User: The target is a DUF4325 domain-containing protein from Bacteroidota: MAILKISTDFSPFPGARYLSDGEESGQKFYEERLKQAFQDAIANGEKLTVDLDDTAGYASSFLDESFGRLAEDFTVATVLKNIEIISNDEPDWKEKILTDYIPNAPKRKKRVAA
The starting nanobody is: DVQLVESGGGLVQAGGSLRVSCAASGRTLSDYVVGWFRQAPGKEREFVAAIWFDTGATYYADSVKGRFTISRDSAKNTVYLQMNSLKPEDTAVYYCAALDIDGPIGLNNPKAYNYWGQGTQVTVSS

Modelled complex:
């Protein structure tokens, strides 16, 4: 089982969407941690578990930039089948990741690019 | 039912370049990950690179990172493998394969792939 715990593997103080907004951004999290961890897990036929507990919390833009980009790169179907989210501190973060940020990322990408 | 046909193999000197192609028919590759594998005599089939045909996202084996580039042409339903800085150890039959994204995932496991081409020989002389 491949596990990525945000508080210890990235930051206990996740920031906003982009690197231009601060160092602990959703962009940095995706580019330096989440993308590679996901690719390595599915290359080995494993799911990636992302543990959100023990942080100061998450901006919606952080979660959208990181988990949304995962769906843009690897498709919604691939991501939903191969990711597990732990978020006991706030179950709503898990729900929004699985029901909004991942499934709706292709629609948002198209709108932003236009 | 996807049919895959590789082409573009041949003999090349070490340090040279070669591009192999994988053309698909029967169905668009939009719902597939397309992978390249290679098999040298007496060895197991080895993962080389993969591409999510719809999004263009790629994944490479460590042994080819920086030397090989996988790409696709959606209009031609075709995947390419550009091989640069070739070494004699790159000598193998190169196979393309398609993995349905709705099925079991395992990019580096040949058994996860549903459709296979017949292979094209790449020979790198020293």
């Amino acid at each position: 089982m491949a596990i990525l715990k945000i508080s210890t593997d990235f930051s206990p103080f996740p920031g906003a969407r982009y690197l231009s907004d601060g160092e602990e951004s959703g962009q940095k999290f995706y580019e330096e941690r989440l993308k590679q961890a996901f690719q390595d897990a599915i290359a080995n036929g494993e799911k990636l578990t992302v543990d959100l507990d023990d942080t100061a919390g998450y901006a919606s833009s952080f979660l959208d930039e990181s988990f949304g980009r995962l769906a843009e790169d690897f498709t919604v179907a691939t991501v939903l089948k191969n990711i597990e989210i732990i978020s006991n501190d706030e179950p709503d973060w898990k729900e929004k990741i699985l029901t909004d940020y991942i499934p709706n990322a292709p629609k948002r990408k198209k709108r932003v690019a236009a | 039912d996807v049919q895959l046909v590789e082409s573009g193999g041949g003999l090349v000197q070490a340090g040279g370049s070669l591009r192999v192609s994988c053309a698909a028919s029967g169905r668009t590759l939009s719902d597939y990950v397309v992978g390249w594998f290679r098999q040298a005599p007496g060895k197991e089939r080895e993962f080389v690179a993969a591409i999510w045909f719809d999004t263009g996202a790629t994944y490479y084996a460590d042994s080819v990172k920086g030397r090989f580039t996988i790409s696709r042409d959606s209009a031609k339903n075709t995947v390419y493998l550009q091989m640069n800085s070739l070494k004699p150890e790159d000598t193998a039959v190169y196979y393309c394969a398609a993995l349905d994204i709705d099925g079991p995932i395992g990019l580096n496991n040949p058994k996860a792939y549903n459709y296979w081409g017949q292979g094209t020989q790449v020979t790198v002389s020293s």
Where do they meet?

Model: At a mostly helical site, where the binder's CDR2 and CDR3 loops cover target Ile42, Ala43, Asp73, Phe74 and their neighbours. All structures and outcomes here are computed predictions about the interface, not measurements. Numbering is sequential along each chain. Edited residues belong to the binder, and their contact partners to the target.

User: What does D54E+A57M do?

Model: In CDR2, Asp54 has no lasting contact, while Ala57 rests against target Asp73 and Phe74. The result is a better predicted binder and becomes the reference, the design that further edits build on and are compared with. Met57 also reaches Lys35, and binder Trp52 gains a hydrogen bond to Thr78. Glu54 finds no steady partner, so methionine's longer reach is the likelier cause, though neither edit is isolated.

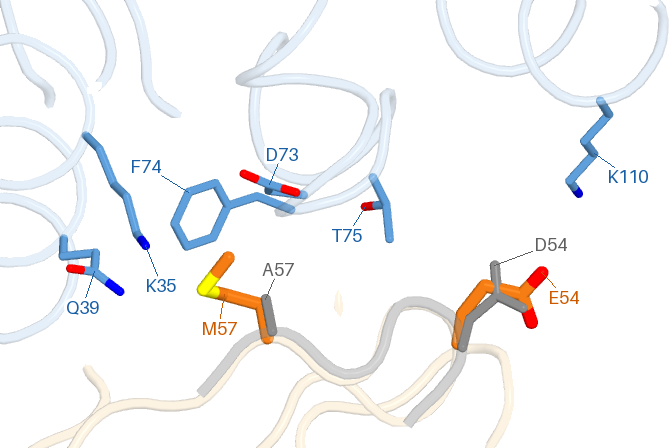
D54E+A57M near target Lys35, Asp73 and Phe74, with old side chains gray, new ones orange and target residues blue. Dashes in these pictures mark polar contacts in a single prediction; some don't hold up in repeat predictions, and the text doesn't count them.

User: And M57R+I101H?

Model: Met57 touches target Lys35, Asp73 and Phe74; Ile101, in CDR3, touches Thr75. This is a far poorer predicted binder, with no reliable placement. Arginine's charge may sit badly beside Lys35.

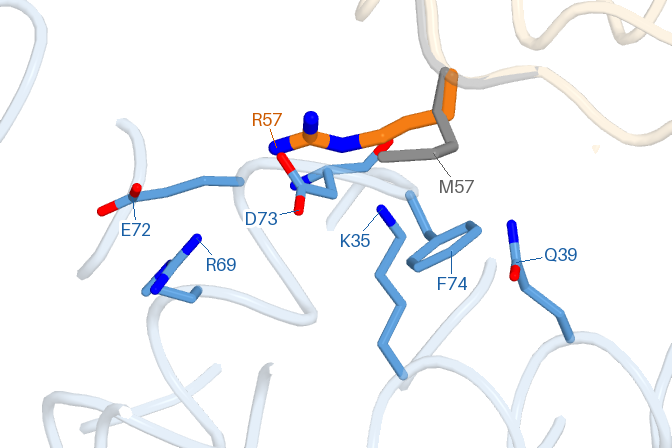
M57R overlaid on the reference pose, near target Lys35, Asp73 and Phe74.

User: What about T55W+G103S+L107M?

Model: Thr55 hydrogen-bonds to target Asp73's backbone, Gly103 grazes Lys81, and Leu107 lies against Ile42 and Ala43, bonding backbone to backbone. The round yields a much poorer predicted binder. Its position is uncertain, but tryptophan may be too bulky to replace the small, hydrogen-bonding threonine.

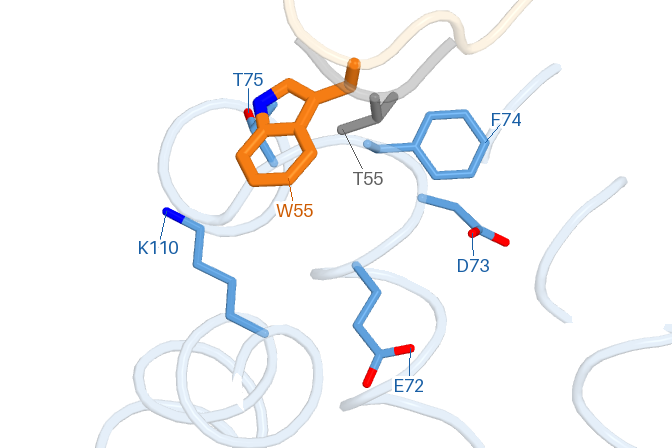
T55W near target Glu72, Asp73 and Phe74.

User: Y59W+L107V+N108G?

Model: Tyr59 touches target Gln39 and Ala43 and hydrogen-bonds to Asp40; Leu107 and Asn108 both bond to Ala43's backbone. A far poorer predicted binder results, without a dependable pose. Losing tyrosine's hydroxyl or loosening the loop with glycine could contribute.

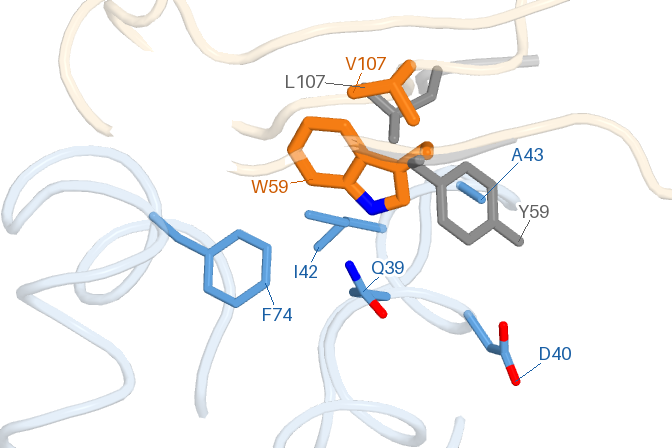
Y59W+L107V overlaid on the reference pose, near target Asp40, Ile42 and Ala43.

User: How does M57T+I105P fare?

Model: Met57 spans target Lys35, Asp73 and Phe74, and Ile105 sits against Ile42 and Thr78. The pair makes a much poorer predicted binder. Thr57 bonds to Asp73's backbone but misses Lys35, and Pro105 trades Thr78 for Gly45. Binder Gly106 gains a backbone bond to Ile42, but Trp52 loses its hydrogen bonds to Phe74 and Thr78, which probably matter more.

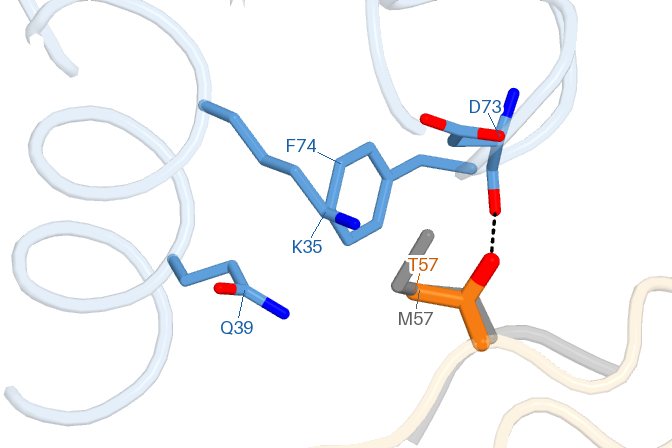
M57T near target Lys35, Asp73 and Phe74.

User: G103M+G106Y+L107V?

Model: Gly103 brushes target Lys81, Gly106 skims Ile42, Ala43 and Gly45, and Leu107 bonds to Ile42 and Ala43. This variant is a far poorer predicted binder. Met103 adds little and Tyr106 covers Ala43, Asn44 and Gly45, while Val107 loses Ala43. Added bulk apparently cannot replace that backbone pairing.

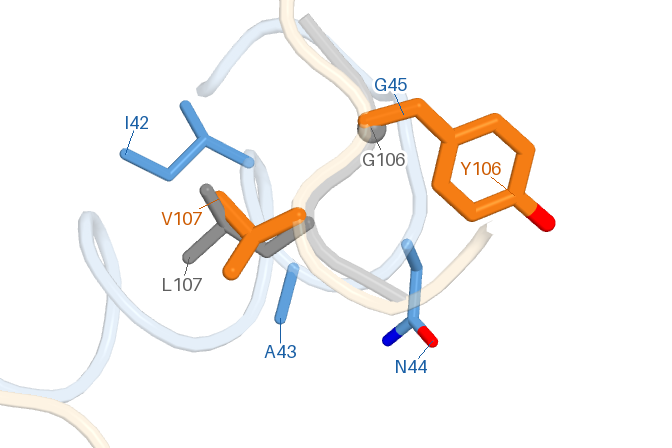
G106Y+L107V near target Ile42, Ala43, Asn44 and Gly45.

User: What happens with I101D+D102L+K111R?

Model: Ile101 touches target Thr75, Asp102's backbone bonds to Lys81, and Lys111 has no steady partner. It is a poorer predicted binder. Asp101 forms a salt bridge with Lys81, Leu102 meets Ile42, and Arg111 stays unengaged. Binder Trp52 loses its hydrogen bonds and Ile105 leaves Thr78, plausibly outweighing the new charge pair.

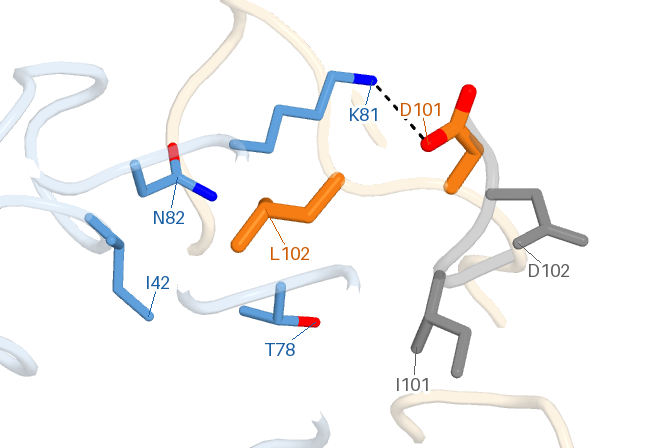
I101D+D102L near target Ile42, Thr78 and Lys81, with the old binder overlaid on the new pose.

User: G103S+N108L+A112K?

Model: Gly103 grazes target Lys81, Asn108 bonds to Ala43 through backbone and side chain, and Ala112 has no lasting contact. This gives a better predicted binder, the new reference. Leu108 keeps the backbone bond and packing at Ala43, Ser103 still only grazes Lys81, and Lys112 is unengaged. Binder Leu107 loses its packing against Ile42. Leucine may suit the nonpolar Ala43, but the contacts do not clearly explain the gain.

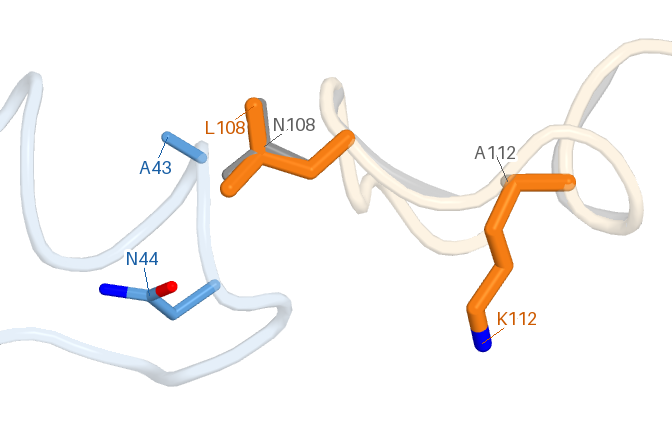
N108L+A112K, with target Ala43 and Asn44.

User: And W52D+T55I+S103L?

Model: Trp52 lies against target Ile42, Phe74 and Thr78, hydrogen-bonding to the latter two. Thr55 bonds to Asp73, and Ser103 brushes Lys81. The outcome is a far poorer predicted binder that cannot be placed reliably. Small, charged aspartate probably cannot fill tryptophan's largely nonpolar site.

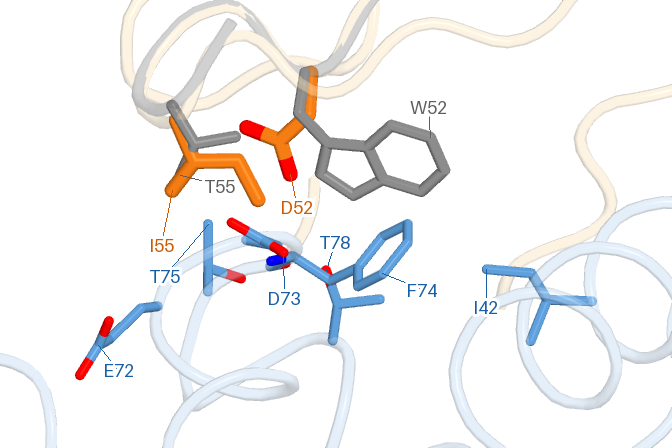
W52D+T55I overlaid on the reference pose, near target Ile42, Asp73, Phe74 and Thr78.

User: T58M+L107I?

Model: Thr58's backbone bonds to target Gln39, and Leu107's to Ile42 and Ala43. Together the edits give a poorer predicted binder. Ile107 keeps those bonds and adds packing against Ile42, whereas Met58 only skims Gln39. That lost hydrogen bond may be the cost.

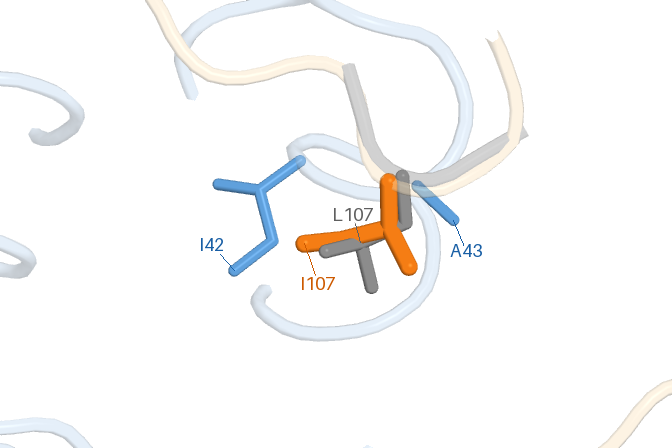
L107I near target Ile42 and Ala43.

User: What about T55N+D102K+G106Y?

Model: Thr55 bonds to target Asp73, Asp102 lightly touches Ala77 and Lys81, and Gly106 skims Ile42, Ala43 and Gly45. This is a much poorer predicted binder, its pose unresolved. Lys102 might repel target Lys81, or Tyr106 might distort the loop.

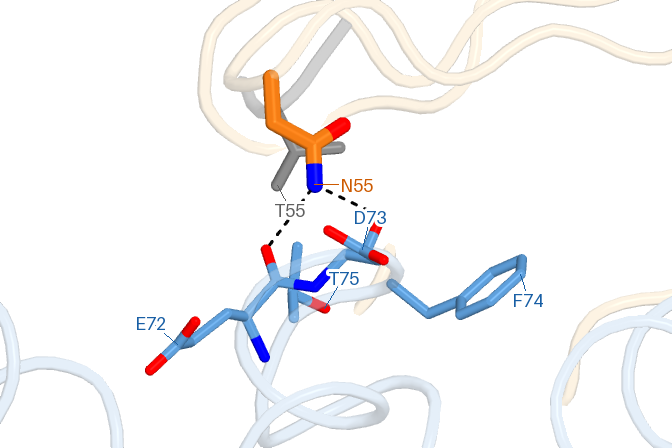
T55N near target Glu72, Asp73 and Phe74.

User: T55L+S103F+L108I?

Model: Thr55 bonds to target Asp73, Ser103 grazes Lys81, and Leu108 holds Ala43. A far poorer predicted binder emerges, with no trustworthy placement. Leucine lacks threonine's hydroxyl, one possible cause among the three edits.

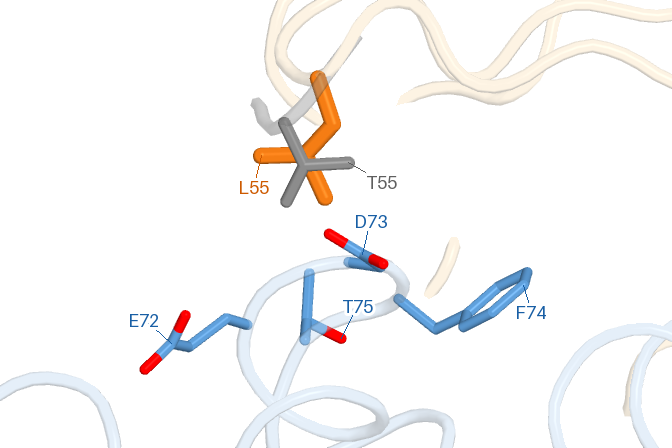
T55L near target Asp73, Phe74 and Thr75.

User: How about I101L+L107Y?

Model: Ile101 rests on target Thr75 and Ala77, while Leu107 pairs with the backbone of Ile42 and Ala43. The design is a much poorer predicted binder. Leu101 trades its packing for a backbone bond to Lys81, and Tyr107 bonds to Gln39's backbone but no longer to Ile42's. Binder Trp52 loses Thr78 and Tyr59 its bond to Asp40, suggesting that CDR3 changes can unseat CDR2.

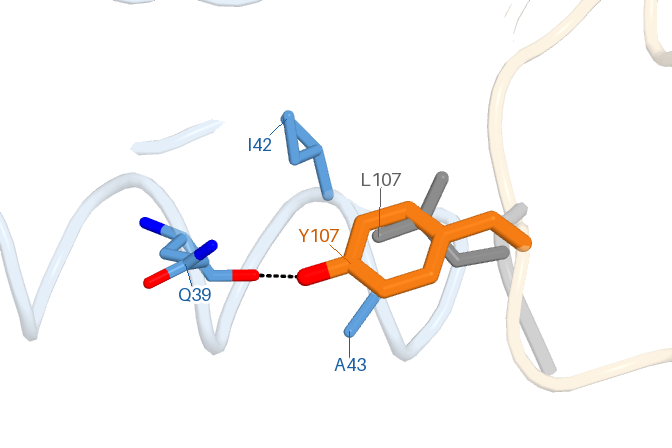
L107Y near target Gln39, Ile42 and Ala43.

User: M57R+D102F+L107F?

Model: Met57 covers target Lys35, Asp73 and Phe74, Asp102 brushes Ala77 and Lys81, and Leu107 sits against Ala43. These edits make a far poorer predicted binder of uncertain orientation. Repulsion near Lys35 and aromatic crowding are both plausible.

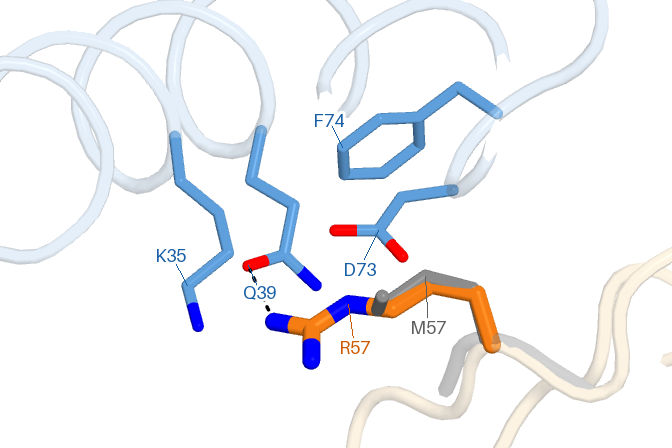
M57R near target Lys35, Asp73 and Phe74.

User: And M57L+I101R+G106V?

Model: Met57 reaches target Lys35, Asp73 and Phe74, Ile101 meets Thr75 and Ala77, and Gly106 skims the surface around Ala43. The round produces a much poorer predicted binder. No dependable pose shows why, though valine may restrict a turn that glycine allows.

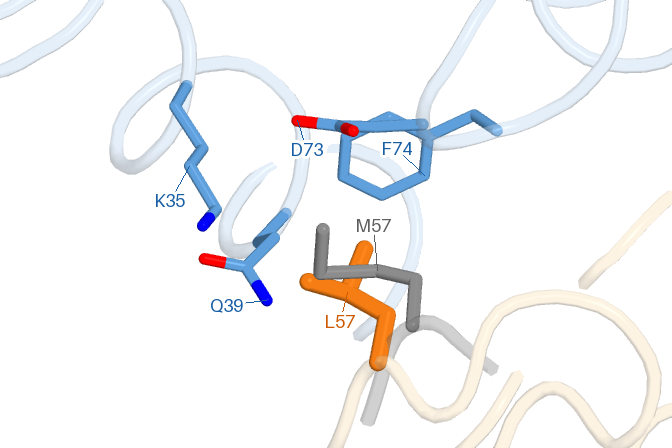
M57L near target Lys35, Asp73 and Phe74.

User: W52G+Y59K+D102R?

Model: Trp52 bridges target Ile42, Phe74 and Thr78, Tyr59 engages Gln39, Asp40 and Ala43, and Asp102 grazes Ala77 and Lys81. It is a far poorer predicted binder, with no settled placement. Removing both aromatic rings probably strips away much of CDR2's packing.

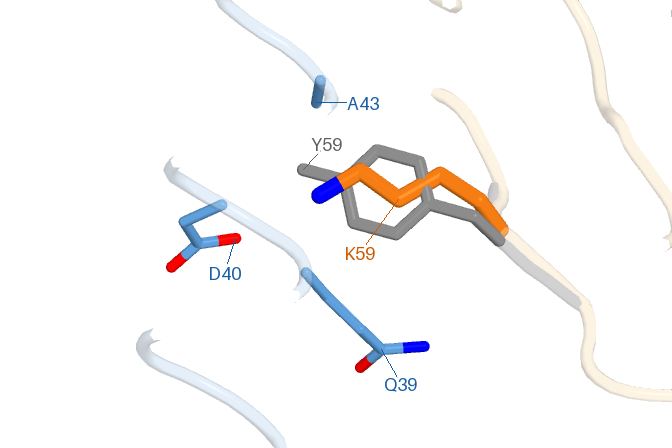
Y59K overlaid on the reference pose, near target Gln39, Asp40 and Ala43.

User: What does T55H+I101Y do?

Model: Thr55 bonds to target Asp73, and Ile101 lies against Thr75 and Ala77. The result is a much poorer predicted binder. Its contacts are uncertain, but rings may fit badly where compact, branched side chains sit.

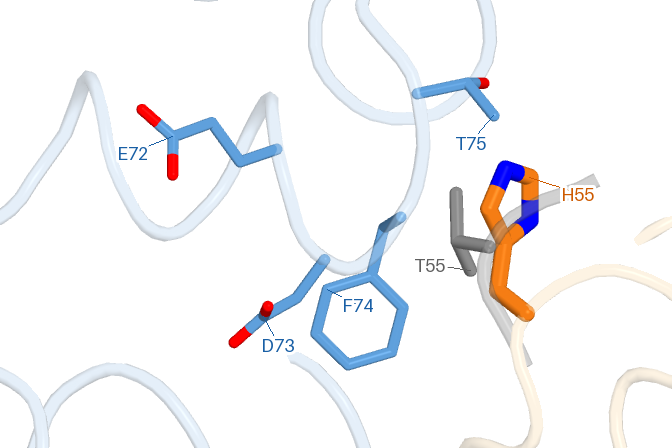
T55H near target Asp73, Phe74 and Thr75.

User: Which design is best overall?

Model: The one carrying D54E+A57M+G103S+N108L+A112K. It is a far better predicted binder than the start, with moderate confidence in its modelled interface: DVQLVESGGGLVQAGGSLRVSCAASGRTLSDYVVGWFRQAPGKEREFVAAIWFETGMTYYADSVKGRFTISRDSAKNTVYLQMNSLKPEDTAVYYCAALDIDSPIGLLNPKKYNYWGQGTQVTVSS

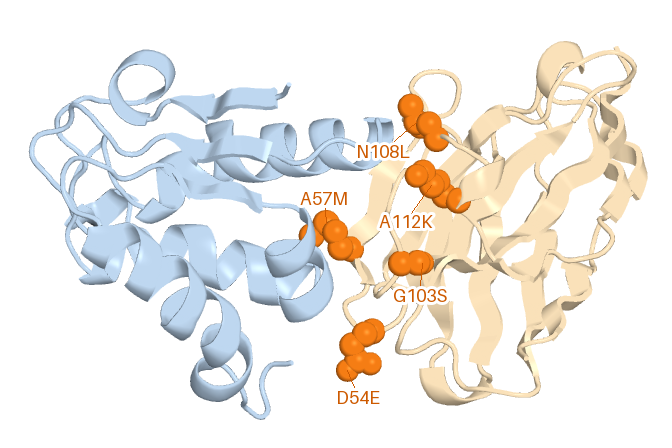
The final complex, target pale blue and binder pale orange, with side chains that differ from the start as orange spheres.

User: What does this target want from a binder?

Model: In CDR2, the predictions favor aromatics that both pack and hydrogen-bond: Trp52 at target Ile42, Phe74 and Thr78, and Tyr59 at Gln39, Asp40 and Ala43. They also favor small, hydroxyl-bearing Thr55 at Asp73, flexible, uncharged Met57 reaching Lys35, and Thr58's backbone bond to Gln39.

In CDR3, they favor aliphatic side chains: Ile101 on target Thr75 and Ala77, Ile105 on Ile42 and Thr78, and Leu107 and Leu108 with their backbones paired along Ile42 and Ala43.

They disfavor larger residues at binder positions 55 and 106, arginine at 57, replacing Leu107, and new contacts gained at the expense of Trp52's hydrogen bonds. Every round combines edits, so these preferences for single positions remain inferences.